# Minibinder mutations against Giardia Maf-like protein yhdE

The target is Maf-like protein yhdE from Giardia intestinalis.

Target sequence: MKKLHLVLASTSPRRAQLLQDAGYTFEVVPSPADENDVVFTATNSIESFVCKKAAIKAEGAVPLRPGALVVGCDTIVVCKGRIYEKPKSPAECVQFLEDFSESTCTVVTAVALRGPGVCHDLTASTEVDFRRIPKEDSVAYAATSEPYDKSGGFACLGHAARWISCMRGDAPTVLGLPICAFANALEQLGLAV

Starting binder: SLLELAFSLHEVYVKFMQKLGSEEINFDEMFEEAEEFIEEEGVTDEETAERLFREYLRRKYGR

The predicted pose of the binder on its target:
Amino acid sequence: MKKLHLVLASTSPRRAQLLQDAGYTFEVVPSPADENDVVFTATNSIESFVCKKAAIKAEGAVPLRPGALVVGCDTIVVCKGRIYEKPKSPAECVQFLEDFSESTCTVVTAVALRGPGVCHDLTASTEVDFRRIPKEDSVAYAATSEPYDKSGGFACLGHAARWISCMRGDAPTVLGLPICAFANALEQLGLAV
Amino acid sequence: SLLELAFSLHEVYVKFMQKLGSEEINFDEMFEEAEEFIEEEGVTDEETAERLFREYLRRKYGR
Repeated sequence: MKKLHLVLASTSPRRAQLLQDAGYTFEVVPSPADENDVVFTATNSIESFVCKKAAIKAEGAVPLRPGALVVGCDTIVVCKGRIYEKPKSPAECVQFLEDFSESTCTVVTAVALRGPGVCHDLTASTEVDFRRIPKEDSVAYAATSEPYDKSGGFACLGHAARWISCMRGDAPTVLGLPICAFANALEQLGLAV
Repeated sequence: SLLELAFSLHEVYVKFMQKLGSEEINFDEMFEEAEEFIEEEGVTDEETAERLFREYLRRKYGR
């Protein structure tokens, strides 16, 4: 009963890599849940919003692997009090980068744990300081494929690194799974995977 | 170029510092260190640079 089958309810290769690098054995099970469901209309805080999205993903995968410990994640970017999700067009990507230029973004990642007797949520955040981003650089970046599967439309461990001056907080949060906080939660809950 | 090669090392650096438990990474210092490494080693190939840089980081910051 103490060793659970670990399931990642995410198609993010970055989240899978984080679990693999930390030495976890797990199965990737894409969640059938649509994170754009009406549940988001009840959210009153940033933390509550991102936790609900992570929970929807985890809960969608629970019936696919009964008895497993399922991990759902969601990542958003906050800058000047505004939430940034995945950009829907090159024009929107450019607008995001203009908003981030010479500003600090907070990357917030939620983790939802679901399993037999397990219903636990956590969040972690990391600050990212941007230097000035030239408009032509934003346009060129938006023409790549890199932005469109990432909240905020940038990859800190990608081409956008040239515009970052400092990262304060844990890098795995920015990559989409706060691995240290996840490991601590497993220990506190008495779970073995 | 030197700048392009140094840039290619940032992922290796960030992942390494994460494993050490670093809670703040100054990217200007990171790129400066990567550039100095490349100049001292005389390396021009990205795959070789990444391999040698991992070894360098282990020697300098590891146990």

All structures and binding outcomes here come from computational prediction, and none has been measured.

## K15H and Q18M

K15H with Q18M is a predicted gain for binding. Both sit in binder helix 1. Q18 rests against target P172, while M18 also reaches target A171 and L175, a nonpolar patch that plausibly suits methionine better than an amide. H15 settles against target L157, which K15 only grazes, and binder F7 loses contact with target G158. Neither mutation can be credited alone, and both pass into the incumbent, the best design so far.

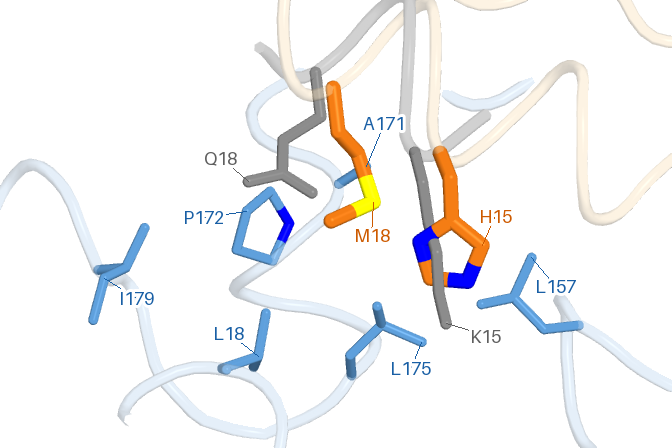
Q18M and K15H near target L157, A171, P172 and L175, with old side chains gray, new ones orange and target residues blue. In every panel, a dashed line is a polar contact in that particular model; a bond that most other predictions lack is treated as absent in the text.

## V14F, F27Y and E32R

With V14F, F27Y and E32R, binding to the target rises, per model. In helix 1, V14 meets only target L157, whereas the larger F14 extends to target C156, M167 and A171. In helix 2, Y27 keeps the packing against target A161, I164, S165 and M167 and adds a hydrogen bond to the backbone of target C156. Binder position 32 makes no lasting contact either way, and binder H15 loosens from target L157. Fuller nonpolar packing, the new bond or both may be responsible. All three mutations carry forward.

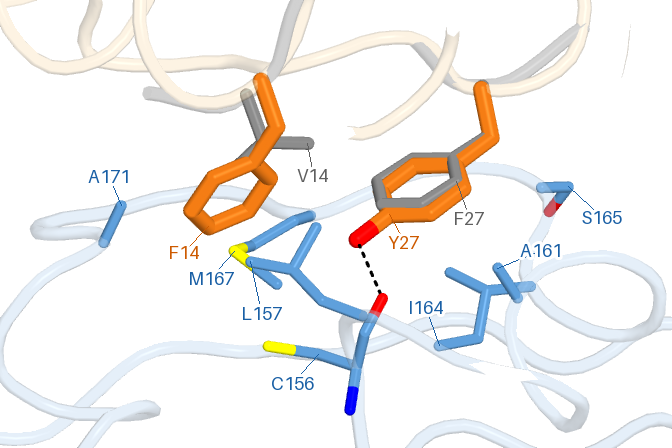
F27Y and V14F among target C156, L157, A161, I164, M167 and A171.

## N26S and E39D

Here is the call for N26S with E39D: predicted binding is up. On the binder's strand, S26 only brushes target S165 and C166, as N26 does, and position 39 in helix 2 stays off the interface. Binder F7 picks up packing against target H159, but the contacts at the mutated sites do not explain the gain. This candidate becomes the incumbent.

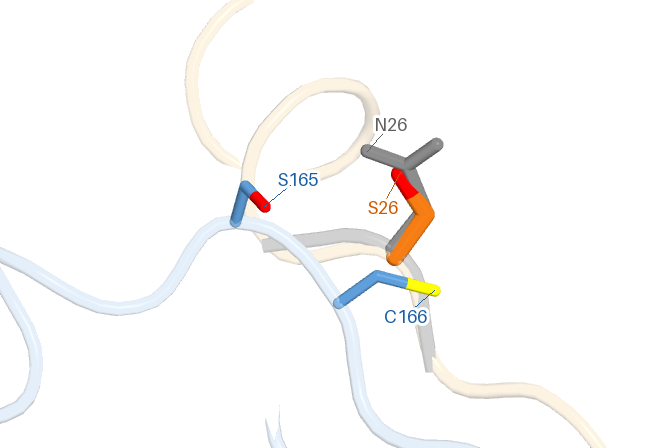
N26S beside target S165 and C166.

## M18F and E23D

M18F with E23D is a large predicted loss for binding. The candidate cannot be placed reliably on the target, so its contacts are unknown. In the incumbent, M18 lies against target A171, P172 and L175, and loop residue E23 forms a backbone hydrogen bond with target G169. A rigid ring may fit poorly where methionine can bend, or aspartate may reshape the loop. The incumbent stands.

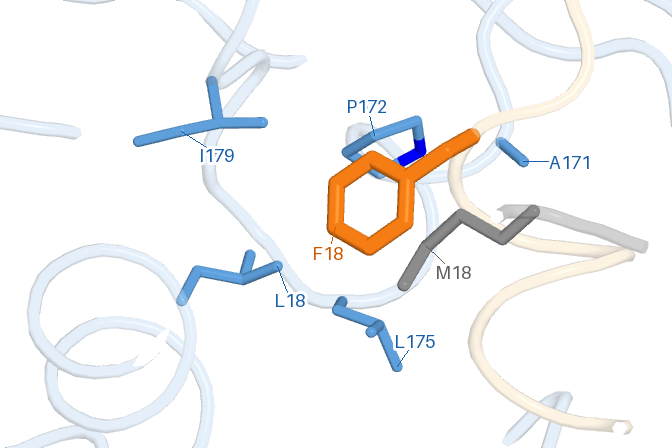
M18F, overlaid on the incumbent's pose, near target L18, A171, P172 and L175.

## H10N and F14Y

With H10N and F14Y, modelled binding drops sharply, and no dependable complex emerges. In the incumbent's helix 1, H10 touches target L157, G158 and A161 and hydrogen-bonds to the G158 backbone. F14 sits among target L157, M167, A171, V174 and L175. Burying a tyrosine hydroxyl among those nonpolar side chains could be costly, though H10N may contribute. Neither mutation is kept.

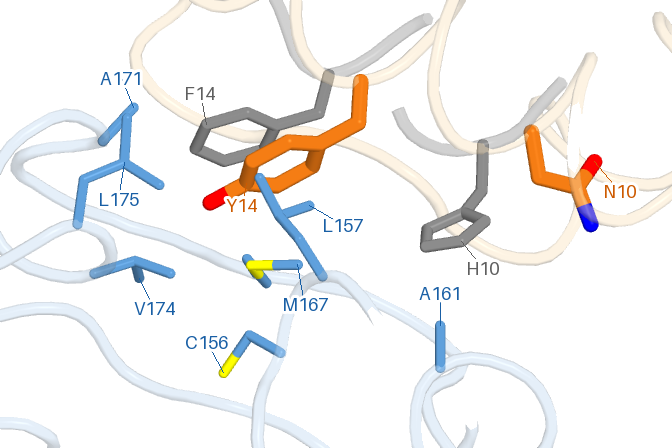
F14Y and H10N, overlaid on the incumbent's pose, near target L157, A161, M167, V174 and L175.

## H10V and H15F

The call for H10V with H15F is that predicted binding is up. V10 gives up the histidine's packing and its hydrogen bond to target G158. F15 lies against target L157 and L175, which H15 only skims. The added nonpolar contact may outweigh what is lost, and the bond from binder position 10 appears dispensable. Both mutations join the incumbent.

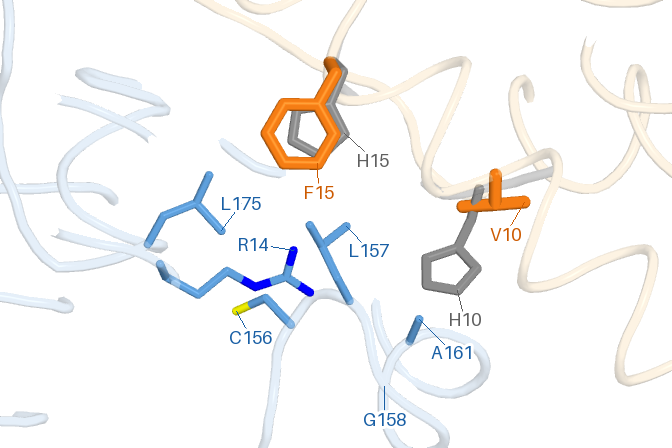
H15F and H10V near target L157, G158, A161 and L175.

## D28E and R59K

D28E with R59K is predicted to be roughly binding-neutral. D28, in helix 2, forms a salt bridge with target R131 and meets target S165 through packing and a backbone hydrogen bond. The longer E28 makes only glancing contact with either. Position 59 in binder helix 3 has no stable contact before or after. The lost interactions seem to matter little here, and the incumbent is unchanged.

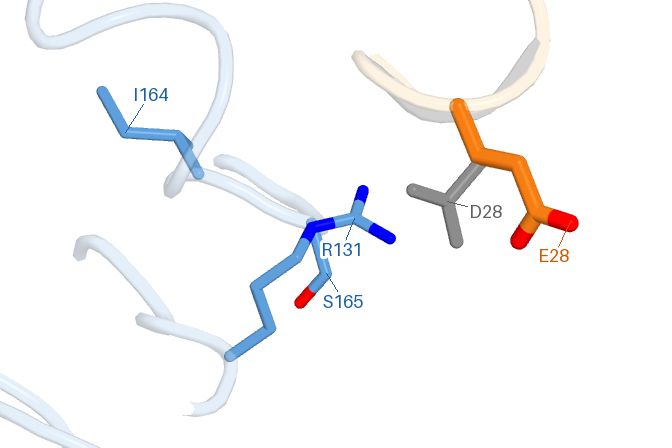
D28E beside target R131, I164 and S165.

## F14E and F15N

With F14E and F15N, binding falls steeply, per model, and the binder has no reliable placement. The incumbent's F14 contacts target L157, M167, A171 and L175, with F15 also covering L157 and L175. A carboxylate and an amide probably pay too much to shed water against this hydrophobic surface. The candidate is set aside.

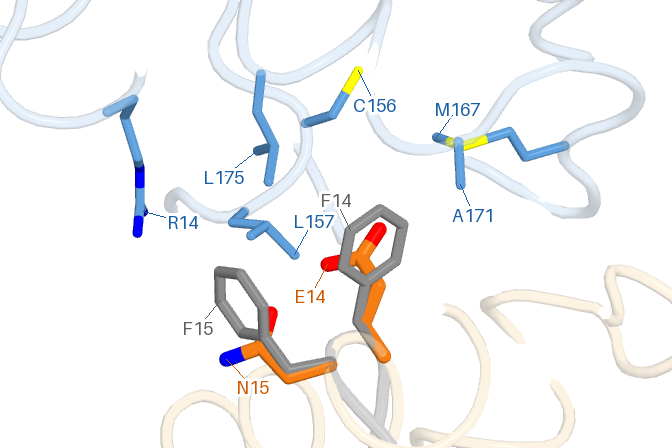
F14E and F15N, overlaid on the incumbent's pose, near target L157, M167, A171 and L175.

## F7I, E23K and F31L

Here is the call for F7I, E23K and F31L: predicted binding is far down. F7, in helix 1, rests on target H159, A161 and R162, whereas I7 merely grazes target G158. In helix 2, L31 loses the contacts that F31 makes with target A161 and R162. K23 preserves the backbone bond to target G169, so lost packing at binder positions 7 and 31 is the likelier cause. None of these mutations carries forward.

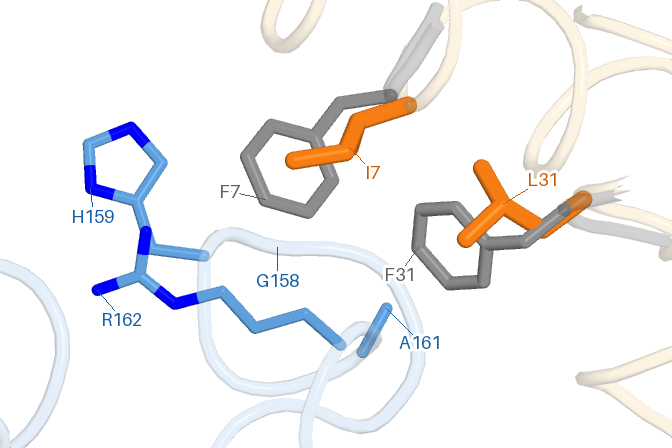
F7I and F31L near target G158, H159, A161 and R162.

## F14S and F15M

F14S with F15M is a large loss for computed binding, leaving no trustworthy bound structure. Methionine is still nonpolar and might cover target L157 and L175 as F15 does. Serine is small and polar, and would probably leave empty the space F14 fills beside target M167 and A171. That points toward binder position 14 without isolating it. The incumbent stays.

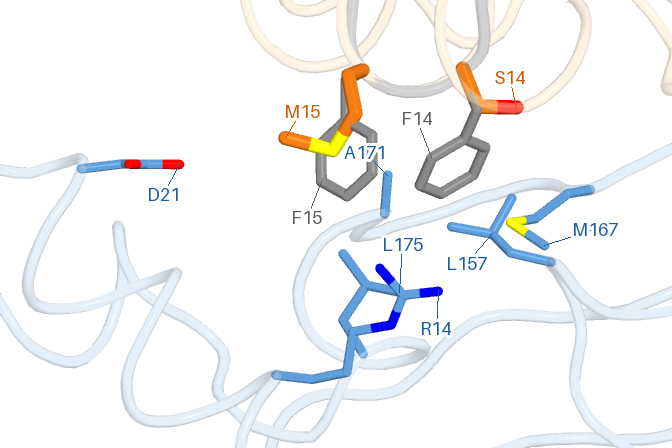
F14S and F15M, overlaid on the incumbent's pose, near target L157, M167, A171 and L175.

## F15Y and Y27F

With F15Y and Y27F, binding holds about steady, per model. Y15 retains contact with target L157 and L175 and adds a hydrogen bond to target R14. F27 loses the bond to the backbone of target C156 but gains packing against target L157, which binder E11 no longer touches. Either the changes offset each other or neither hydroxyl matters much. The incumbent keeps F15 and Y27.

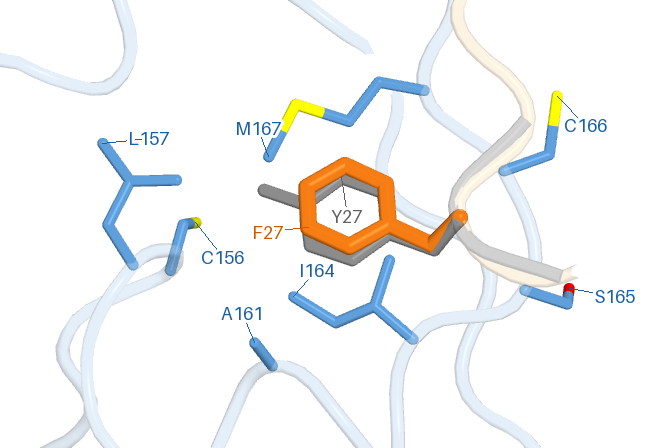
Y27F among target C156, L157, A161, I164, S165 and M167.

## F7Q and Y27W

For F7Q with Y27W, the call is that predicted binding is sharply down. Q7 leaves target H159, A161 and R162 and only brushes G158. W27 keeps the tyrosine's contacts and adds packing against target C156 and C166. However, binder D28 loses its backbone bond and packing with target S165, and binder F31 parts from target R162. A polar residue at position 7, a bulky indole displacing its neighbors, or both could account for the loss. Neither mutation is adopted.

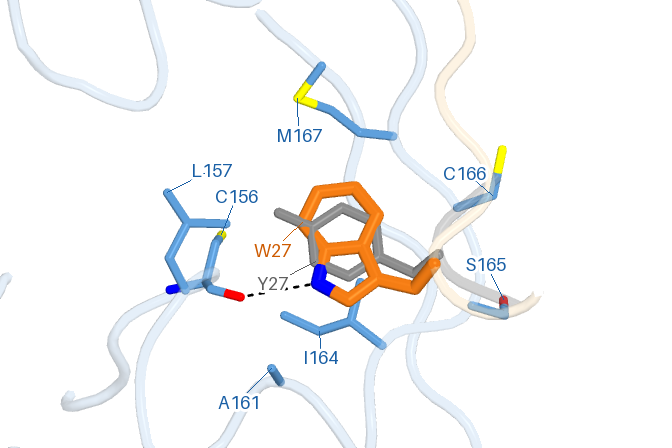
Y27W among target C156, A161, I164, S165, C166 and M167.

## F7L and E23R

F7L with E23R is a gain for predicted binding. L7 holds on to target H159, although it no longer reaches A161 or R162. R23 keeps the backbone bond to target G169 and now also packs against it. Leucine may be tolerated because, unlike isoleucine and glutamine in earlier candidates, it stays on H159. The contacts do not settle which mutation brings the gain, and both enter the incumbent.

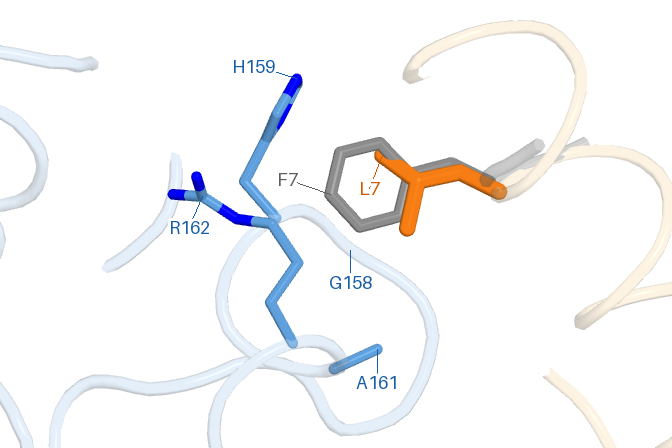
F7L near target G158, H159, A161 and R162.

## D28T and T48E

With D28T and T48E, modelled binding stays about level. T28 trades the salt bridge with target R131 for a hydrogen bond, and keeps the backbone bond to target S165 while losing the packing there. Position 48 in binder helix 3 remains off the interface, and binder E11 loses contact with target L157. A charge at position 28 appears unnecessary. The incumbent is retained.

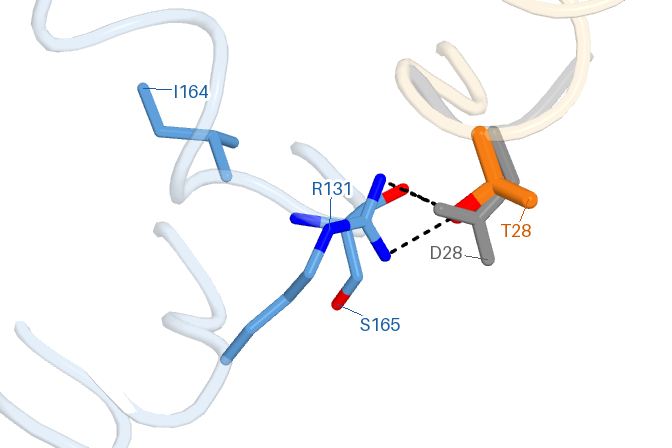
D28T beside target R131, I164 and S165.

## L7F, D28S and F31M

Here is the call for L7F, D28S and F31M: predicted binding is far down, with no credible bound arrangement. In the incumbent, L7 meets target H159, D28 engages target R131 and S165, and F31 covers target A161 and R162. Earlier incumbents carry F7, and position 28 tolerates other residues, so suspicion falls on losing the F31 ring. Serine or the combination could also be responsible. The candidate is dropped.

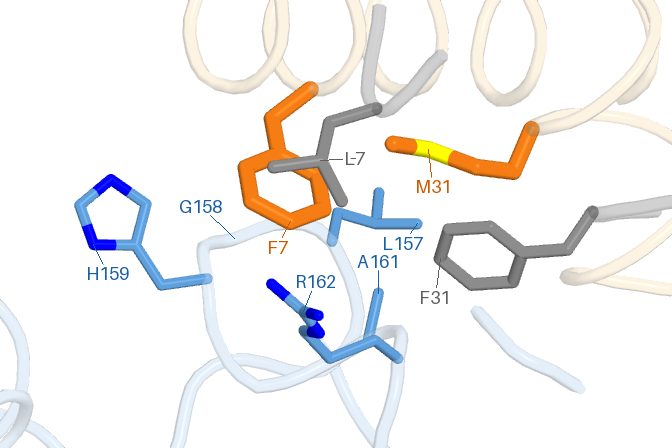
L7F and F31M near target L157, H159, A161 and R162.

## The resulting design

The best design overall is the incumbent formed by F7L and E23R: SLLELALSLVEVYFFFMMKLGSREISYDEMFREAEEFIDEEGVTDEETAERLFREYLRRKYGR

Relative to the start, it carries F7L, H10V, V14F, K15F, Q18M, E23R, N26S, F27Y, E32R and E39D. It is predicted to bind far better, and its interface is modelled with confidence. In that complex, binder L3 also rests against target R162, and binder E11 forms a salt bridge with target R14.

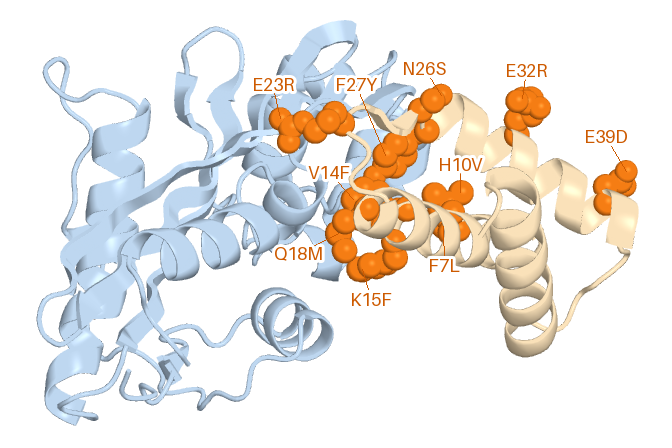
The whole final complex, with the target pale blue, the binder pale orange and side chains that differ from the start as orange spheres.

## What this target wants from a binder

The predictions favor nonpolar coverage of target L157, M167, A171, P172, V174 and L175. Binder helix 1 supplies it with phenylalanine at 14, phenylalanine or tyrosine at 15 and flexible methionine at 18. Around target H159, A161, R162 and I164, they favor leucine or phenylalanine at binder position 7, tyrosine or phenylalanine at 27 and phenylalanine at 31.

Backbone hydrogen bonds tie binder positions 23, 25, 27 and 28 to target G169, M167 and S165, and this pairing appears worth preserving. The best design has arginine at 23, while 28 accepts aspartate, glutamate or threonine, and position 10 need not touch the target.

The predictions argue most consistently against polar groups at binder position 14, including a tyrosine hydroxyl, and against replacing the ring at 31. F7I, F7Q, M18F, E23D and Y27W also appear in candidates with much weaker predicted binding. All of these come with other mutations, so individual blame remains an inference.